Target, a PadR family transcriptional regulator from Coprobacillaceae (possibly a single domain of it): MANKNNLFKLEMLLLGVLRKQDCYGYEITKLIKKYSNNLIIIKDGTMYPILYKLLDDGFISSYDKVVSRKVRVYYHIESSGIEKFNSMVNDYENMVKGINNIIR

Starting binder, a nanobody (VHH): QVQLQESGGGLVQPGGSLRLSCAASGSISSDSIVGWYRQAPGKQREPVAISAGGDKTVYAEPVKGRFTISRDNAQNKVYLQMNSLKPEDTAVYYCWLKRPGEPDESWGQGTQVTVSS

Here is the predicted structure of the unmutated complex.
Amino acid sequence: MANKNNLFKLEMLLLGVLRKQDCYGYEITKLIKKYSNNLIIIKDGTMYPILYKLLDDGFISSYDKVVSRKVRVYYHIESSGIEKFNSMVNDYENMVKGINNIIR
Amino acid sequence: QVQLQESGGGLVQPGGSLRLSCAASGSISSDSIVGWYRQAPGKQREPVAISAGGDKTVYAEPVKGRFTISRDNAQNKVYLQMNSLKPEDTAVYYCWLKRPGEPDESWGQGTQVTVSS
């Protein structure tokens, strides 16, 4: 029953990073921390299940890439994922507007 | 880098079962993410099951209810129980491990699973 009042979902942040560039998992967590000025830190144990769900739902895809003789799985946002991202951003912005009507 | 070795693949009739094992050369901590991927001929490697510790386990839709990932961290093993196998499950199955905070992922060399009458 917790978190019915969540301001945003972590999926929005993951899609937001991937909307800008294809990434492997380590890059996603690193970029979220960097872009949020260290305010948002997502653990791998939280992130990978969400990435897998996004893959299974078809919002993102993955591919293997050899980098420095290592295989890395890169993630790519699909058109359906961009649509999902835009919907999540709209919900977030509406919630922020509603909160601001109360606190300002 | 942790070395992973899969075993337990083989030829099985439709409706049959197999249990895949993955032995890790180093420790699997409780916060490690483990998983199984598969690659059918001519297709991209796709995820099958991922376990991130606790209750954070996700399965691909085609295998839900038929496959179960498990692990034994004390013995550095990861398992995939595959029931009600279908010809569409034919693929090379890869064990996968990710330690938290590290950039690299570890992959096994793969074990062939063939489902054919």

The site centered on a helical stretch of the target carrying Asp44, Gly45, Tyr48, Pro49 and Tyr52. It was flanked by Tyr24 and Tyr26 and by strands bearing Asp64, Lys70, Arg72 and Val73. The nanobody engaged it through all three CDRs and part of its framework. Both chains are numbered sequentially, without an antibody numbering scheme, and all mutations are in the binder. Nothing was measured experimentally: the structures and the effects on binding are computational predictions. Each design was built on and compared with the baseline, the best sequence up to that point.

P103I, in CDR3, made no appreciable difference to the prediction. Isoleucine lay against target Tyr26 as proline had, suggesting that either nonpolar side chain could cover this ring. Proline was retained.

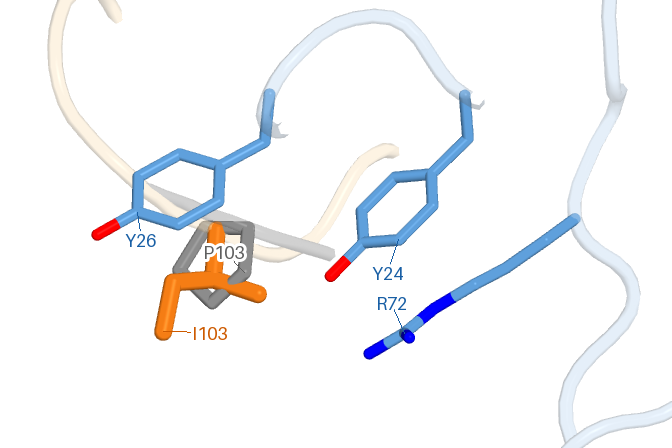
P103I beside target Tyr24, Tyr26 and Arg72, with the old side chain in gray, the new one in orange and target residues in blue. Dashes in these pictures mark polar contacts in a single prediction; the text goes by what most predictions agree on, which may be fewer bonds.

I50W, in CDR2, came out behind in the prediction and was discarded. Isoleucine had touched target Tyr52, whereas tryptophan also reached Tyr48 and Pro49. However, binder Ile33 lost contact with target Gly45, so the bulky ring may have disturbed the neighboring fit.

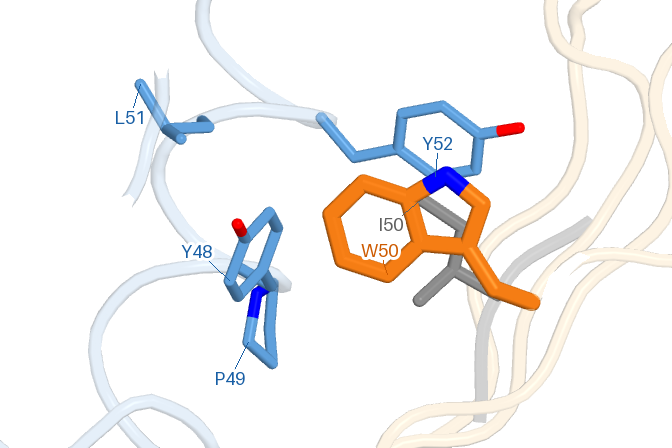
I50W with target Tyr48, Pro49, Leu51 and Tyr52.

A52W, also in CDR2, was expected to hurt and was not kept. Tryptophan preserved alanine's contacts with target Gly45 and Pro49 and added a hydrogen bond to the Gly45 backbone, but binder Val58 lost Pro49. There was probably too little room for so large a residue against the helix.

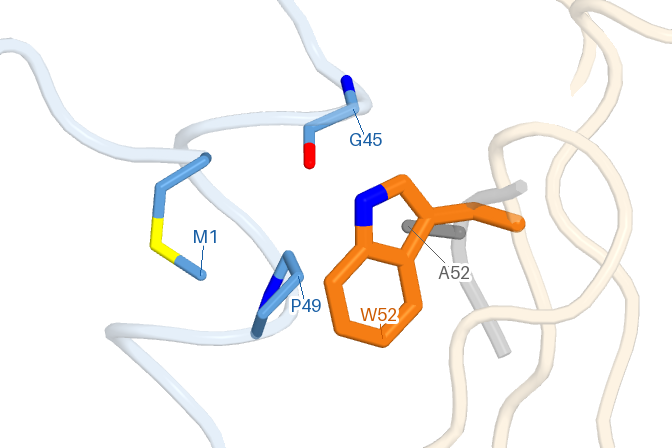
A52W with target Met1, Gly45 and Pro49.

The CDR2 mutation K56I left the prediction about level. It exchanged a hydrogen bond to target Thr46 for nonpolar contact with Pro49, apparently an even trade, and lysine stayed.

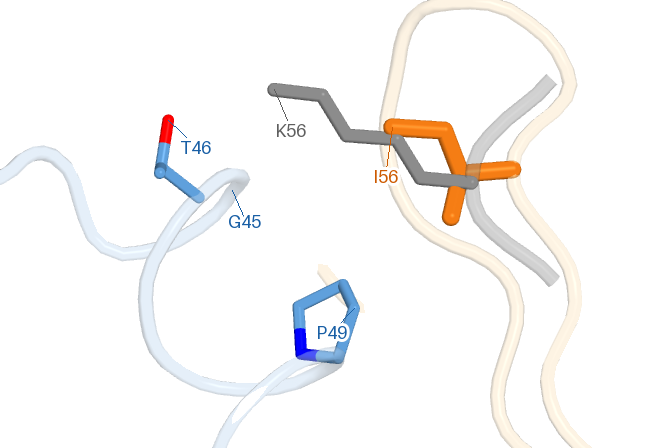
K56I with target Gly45, Thr46 and Pro49.

I50L came out ahead in the prediction and became the baseline. Leucine extended the contact from target Tyr52 to Tyr48 and Pro49, as tryptophan had, but without any loss elsewhere. A medium-sized aliphatic side chain appeared to suit this patch of rings.

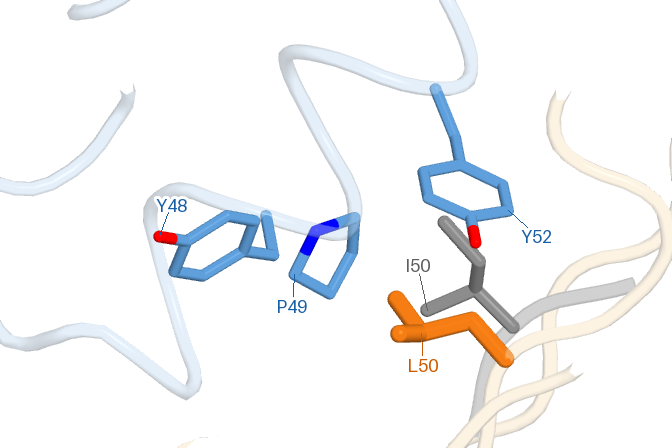
I50L with target Tyr48, Pro49 and Tyr52.

D104S, in CDR3, was expected to hurt binding and was dropped. Aspartate had rested against target Lys70 and formed a salt bridge with it, while serine made no lasting contact. This basic part of the target seemed to favor a negative charge.

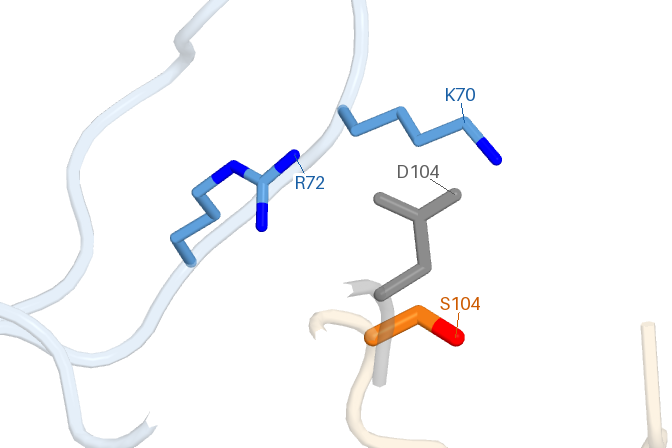
D104S with target Lys70 and Arg72.

With P100K, also in CDR3, the design fell behind in the prediction and was set aside. Both residues only grazed target Asp44, so the added positive charge gained no salt bridge. Binder Gly101 lost its backbone hydrogen bond to Asp44, and binder Lys64 came near the like-charged target Lys53. Removing the rigid proline may have altered how the loop sat.

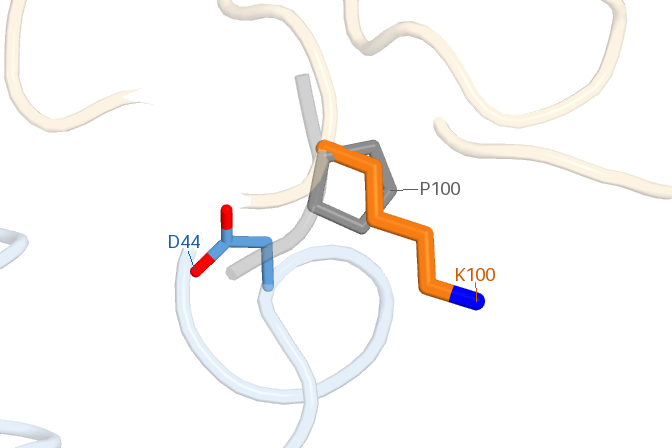
P100K with target Asp44.

A52L+P103V came out behind in the prediction, and neither mutation was kept. Binder Val103 touched target Tyr24 as well as Tyr26, but Leu52 held only Pro49, giving up Gly45. Binder Tyr37, Leu50 and Lys98 also lost contact with target Tyr52, Pro49 and Tyr48, respectively. The fit along the helix thus loosened, although neither mutation could be singled out as the cause.

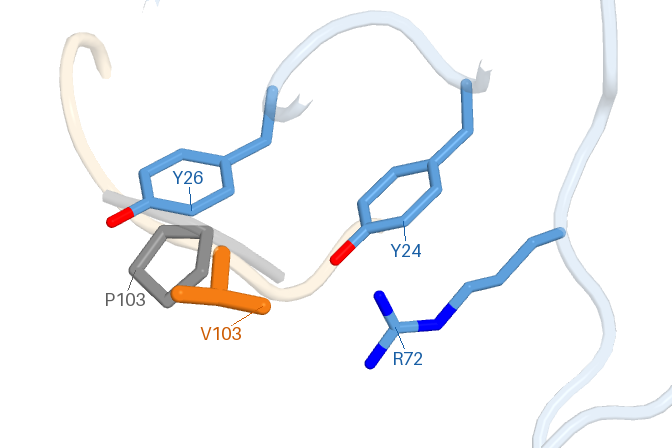
P103V, from A52L+P103V, with target Tyr24, Tyr26 and Arg72.

I33H, in CDR1, was expected to hurt substantially and was rejected. Isoleucine had fitted against target Asp44, Gly45 and Tyr48. Histidine still touched Asp44 and hydrogen-bonded to the Gly45 backbone, but it lost Tyr48, and binder Ala52 parted from Gly45. A polar ring was apparently a poor substitute for close hydrophobic packing here.

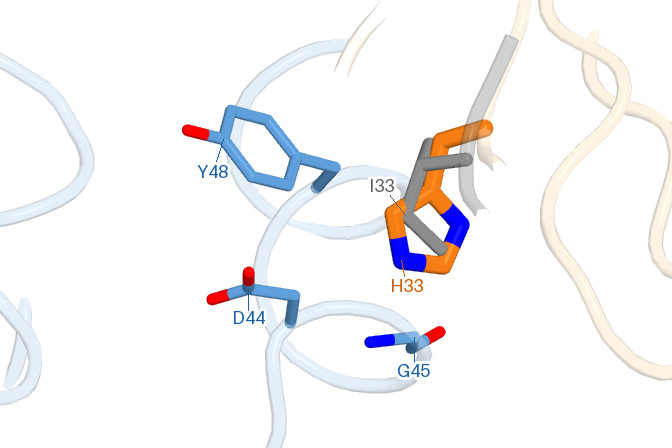
I33H with target Asp44, Gly45 and Tyr48.

L50I+E105F trailed the baseline in the prediction and was not adopted. Binder Ile50 kept leucine's contacts. In CDR3, Phe105 settled against target Tyr48, which glutamate had only brushed. Meanwhile, binder Trp96 shifted from Tyr48 to target Tyr52, and Gly101 lost its hydrogen bond to target Asp44. Phenylalanine may have competed with Trp96 for Tyr48, but it was not tested alone.

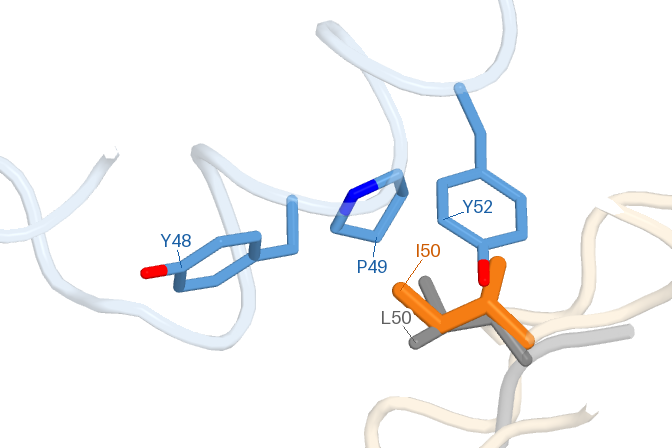
L50I, from L50I+E105F, with target Tyr48, Pro49 and Tyr52.

Y59F, in CDR2, was essentially neutral in the prediction. Tyrosine had made only marginal contact with target Asp56 and phenylalanine made no steady contact, so the hydroxyl seemed to matter little. The baseline was unchanged.

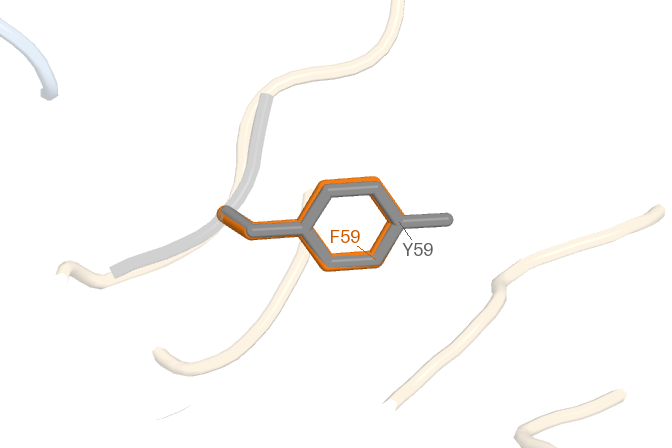
Y59F, with no target residue close enough to be drawn.

The CDR3 pair K98I+R99Y was expected neither to help nor to hurt and was not carried forward. Binder Ile98 kept the contact with target Tyr48 but gave up the salt bridge to Asp44, while position 99 remained at the fringe of Asp44. New hydrogen bonds, from the binder's Pro103 backbone to target Tyr24 and from Glu105 to the target's Val73 backbone, may have offset the loss.

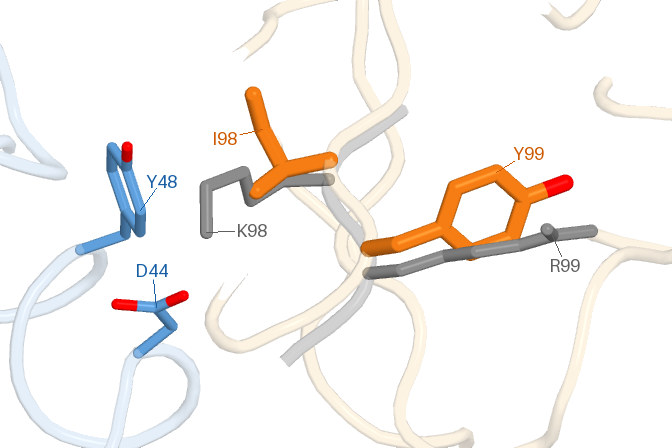
K98I+R99Y with target Asp44 and Tyr48.

E105D was expected to help and entered the baseline. Glutamate had skimmed target Tyr24, Gly25, Tyr48 and Val73, whereas the shorter aspartate made no steady contact. Binder Lys98 gained packing against target Asp44, and Pro103 formed a backbone hydrogen bond to Tyr24. The benefit was probably indirect, with the smaller residue letting CDR3 settle differently. It came despite binder Ala52 losing target Pro49 and Gly101 losing its hydrogen bond to Asp44, so that bond was evidently dispensable.

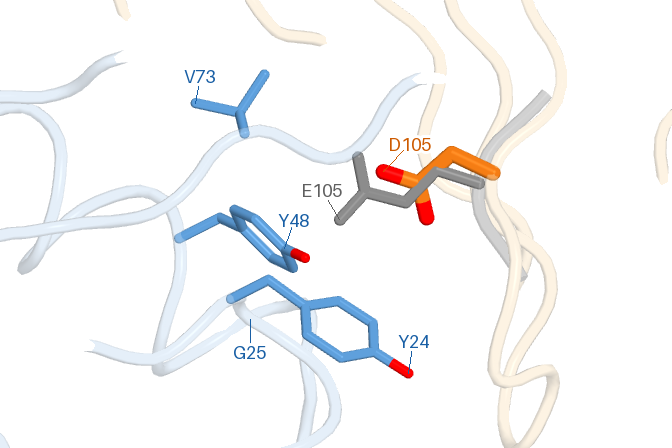
E105D with target Tyr24, Gly25, Tyr48 and Val73.

P100A+D104T came out far behind in the prediction and was discarded. Binder Thr104 still touched target Lys70 but lacked aspartate's salt bridges to Lys70 and Arg72. Position 100 stayed peripheral, and binder Pro103 lost its hydrogen bond to target Tyr24. The result agreed with the earlier setbacks at both positions, although their shares could not be separated.

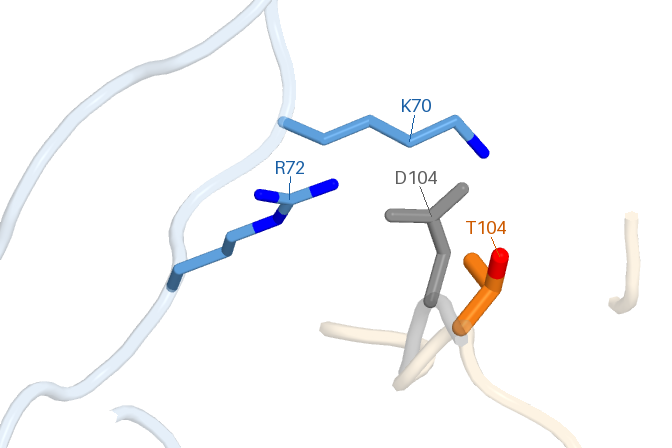
D104T, from P100A+D104T, with target Lys70 and Arg72.

The reversion L50I, now made alone, ran about even with the baseline in the prediction, and leucine remained. Isoleucine kept target Tyr48 and Tyr52 but lost Pro49. Leucine's earlier advantage therefore seemed to depend on the surrounding sequence.

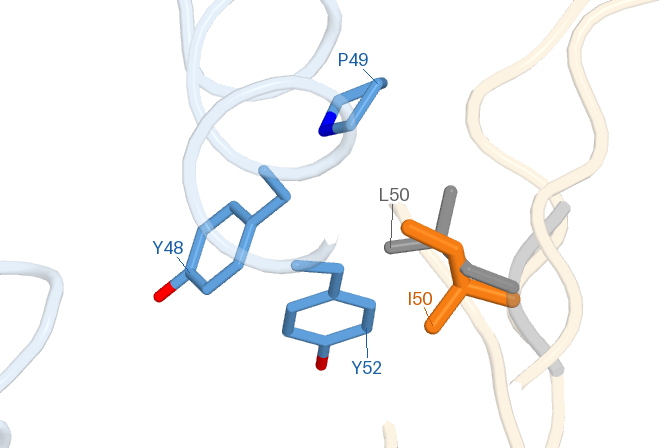
L50I with target Tyr48, Pro49 and Tyr52.

A52V+K98R moved ahead in the prediction, and both mutations joined the baseline. Binder Ala52 had by then only grazed target Gly45, while valine fitted against both Gly45 and Pro49. Binder Arg98 preserved lysine's contact with target Tyr48 and its salt bridge to Asp44, and also reached Tyr26. The flat guanidinium group of arginine is well suited to a carboxylate set among aromatic rings. Either mutation, or both, could have produced the gain.

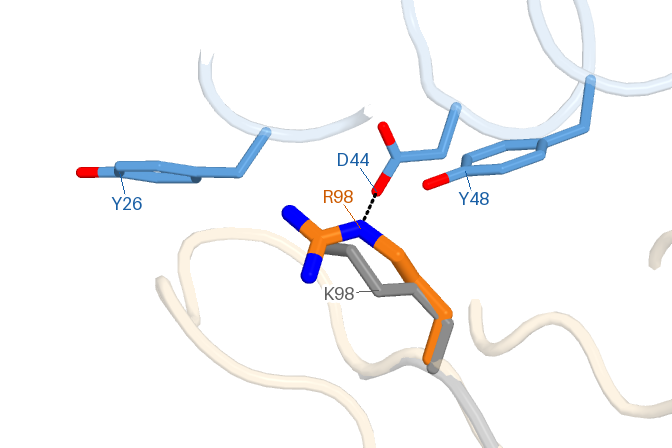
K98R, from A52V+K98R, with target Tyr26, Asp44 and Tyr48.

R98V was expected to hurt severely, so arginine was retained. Valine kept only target Tyr48, losing Tyr26 and Asp44 along with the salt bridge, and binder Tyr37 moved from target Tyr52 to Val73. Because K98I+R99Y had been tolerated, charge alone was an unlikely explanation. Valine's short reach and the absence of compensating hydrogen bonds may also have counted.

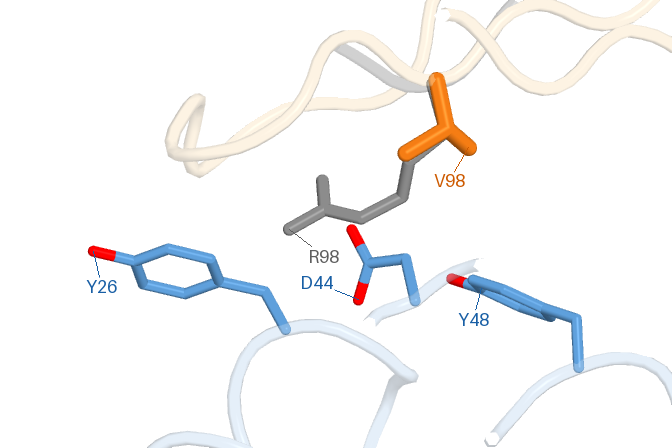
R98V with target Tyr26, Asp44 and Tyr48.

V52Q+R98F fell far behind in the prediction and was rejected. It placed a longer, polar residue where valine had met target Gly45 and Pro49, and an uncharged ring where arginine had paired with Asp44. No reliable binding arrangement was predicted, so contacts could not explain the result or apportion it between the mutations.

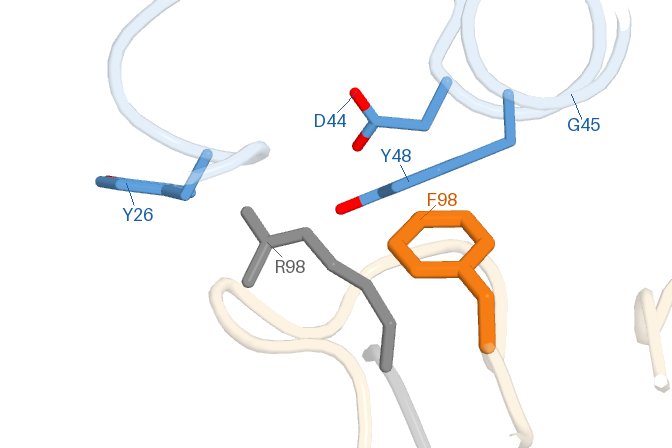
R98F, from V52Q+R98F, with target Tyr26, Asp44, Gly45 and Tyr48.

The best design overall carried I50L+A52V+K98R+E105D. It came out far ahead of the starting nanobody in the prediction, with a confidently modelled interface.

Final sequence: QVQLQESGGGLVQPGGSLRLSCAASGSISSDSIVGWYRQAPGKQREPVALSVGGDKTVYAEPVKGRFTISRDNAQNKVYLQMNSLKPEDTAVYYCWLRRPGEPDDSWGQGTQVTVSS

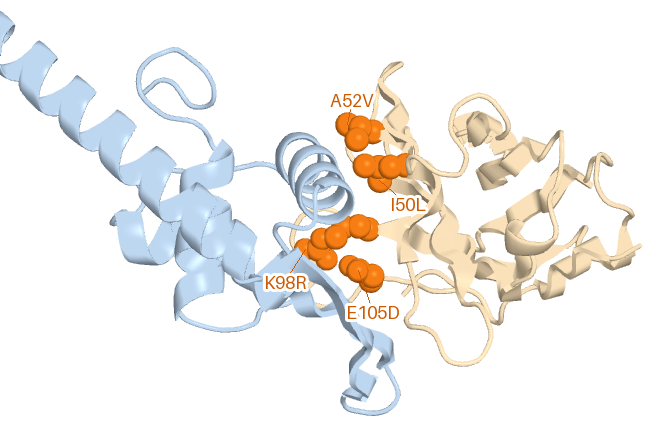
The final complex, with the target in pale blue, the binder in pale orange and the side chains that differ from the start as orange spheres.

Overall, the predictions favored compact hydrophobic side chains against the target helix spanning Gly45 to Tyr52: isoleucine at binder position 33, leucine or isoleucine at 50, and a small residue such as valine at 52. Beside this patch, they favored arginine at 98 to bridge target Asp44, Tyr26 and Tyr48, and aspartate at 104 to meet Lys70 and Arg72. Proline at 100 and the short aspartate at 105 were preferred despite making little or no direct contact. Binder Tyr37, Arg45, Pro47, Val58, Trp96 and Trp107 also supported the modelled interface but were never varied, while positions 56, 59 and 103 tolerated the single mutations tried. The predictions argued against tryptophan at 50 or 52, histidine at 33, valine at 98 and loss of the charge at 104. Added contacts or hydrogen bonds were generally not expected to help when they came at the cost of neighboring residues' fit against the helix.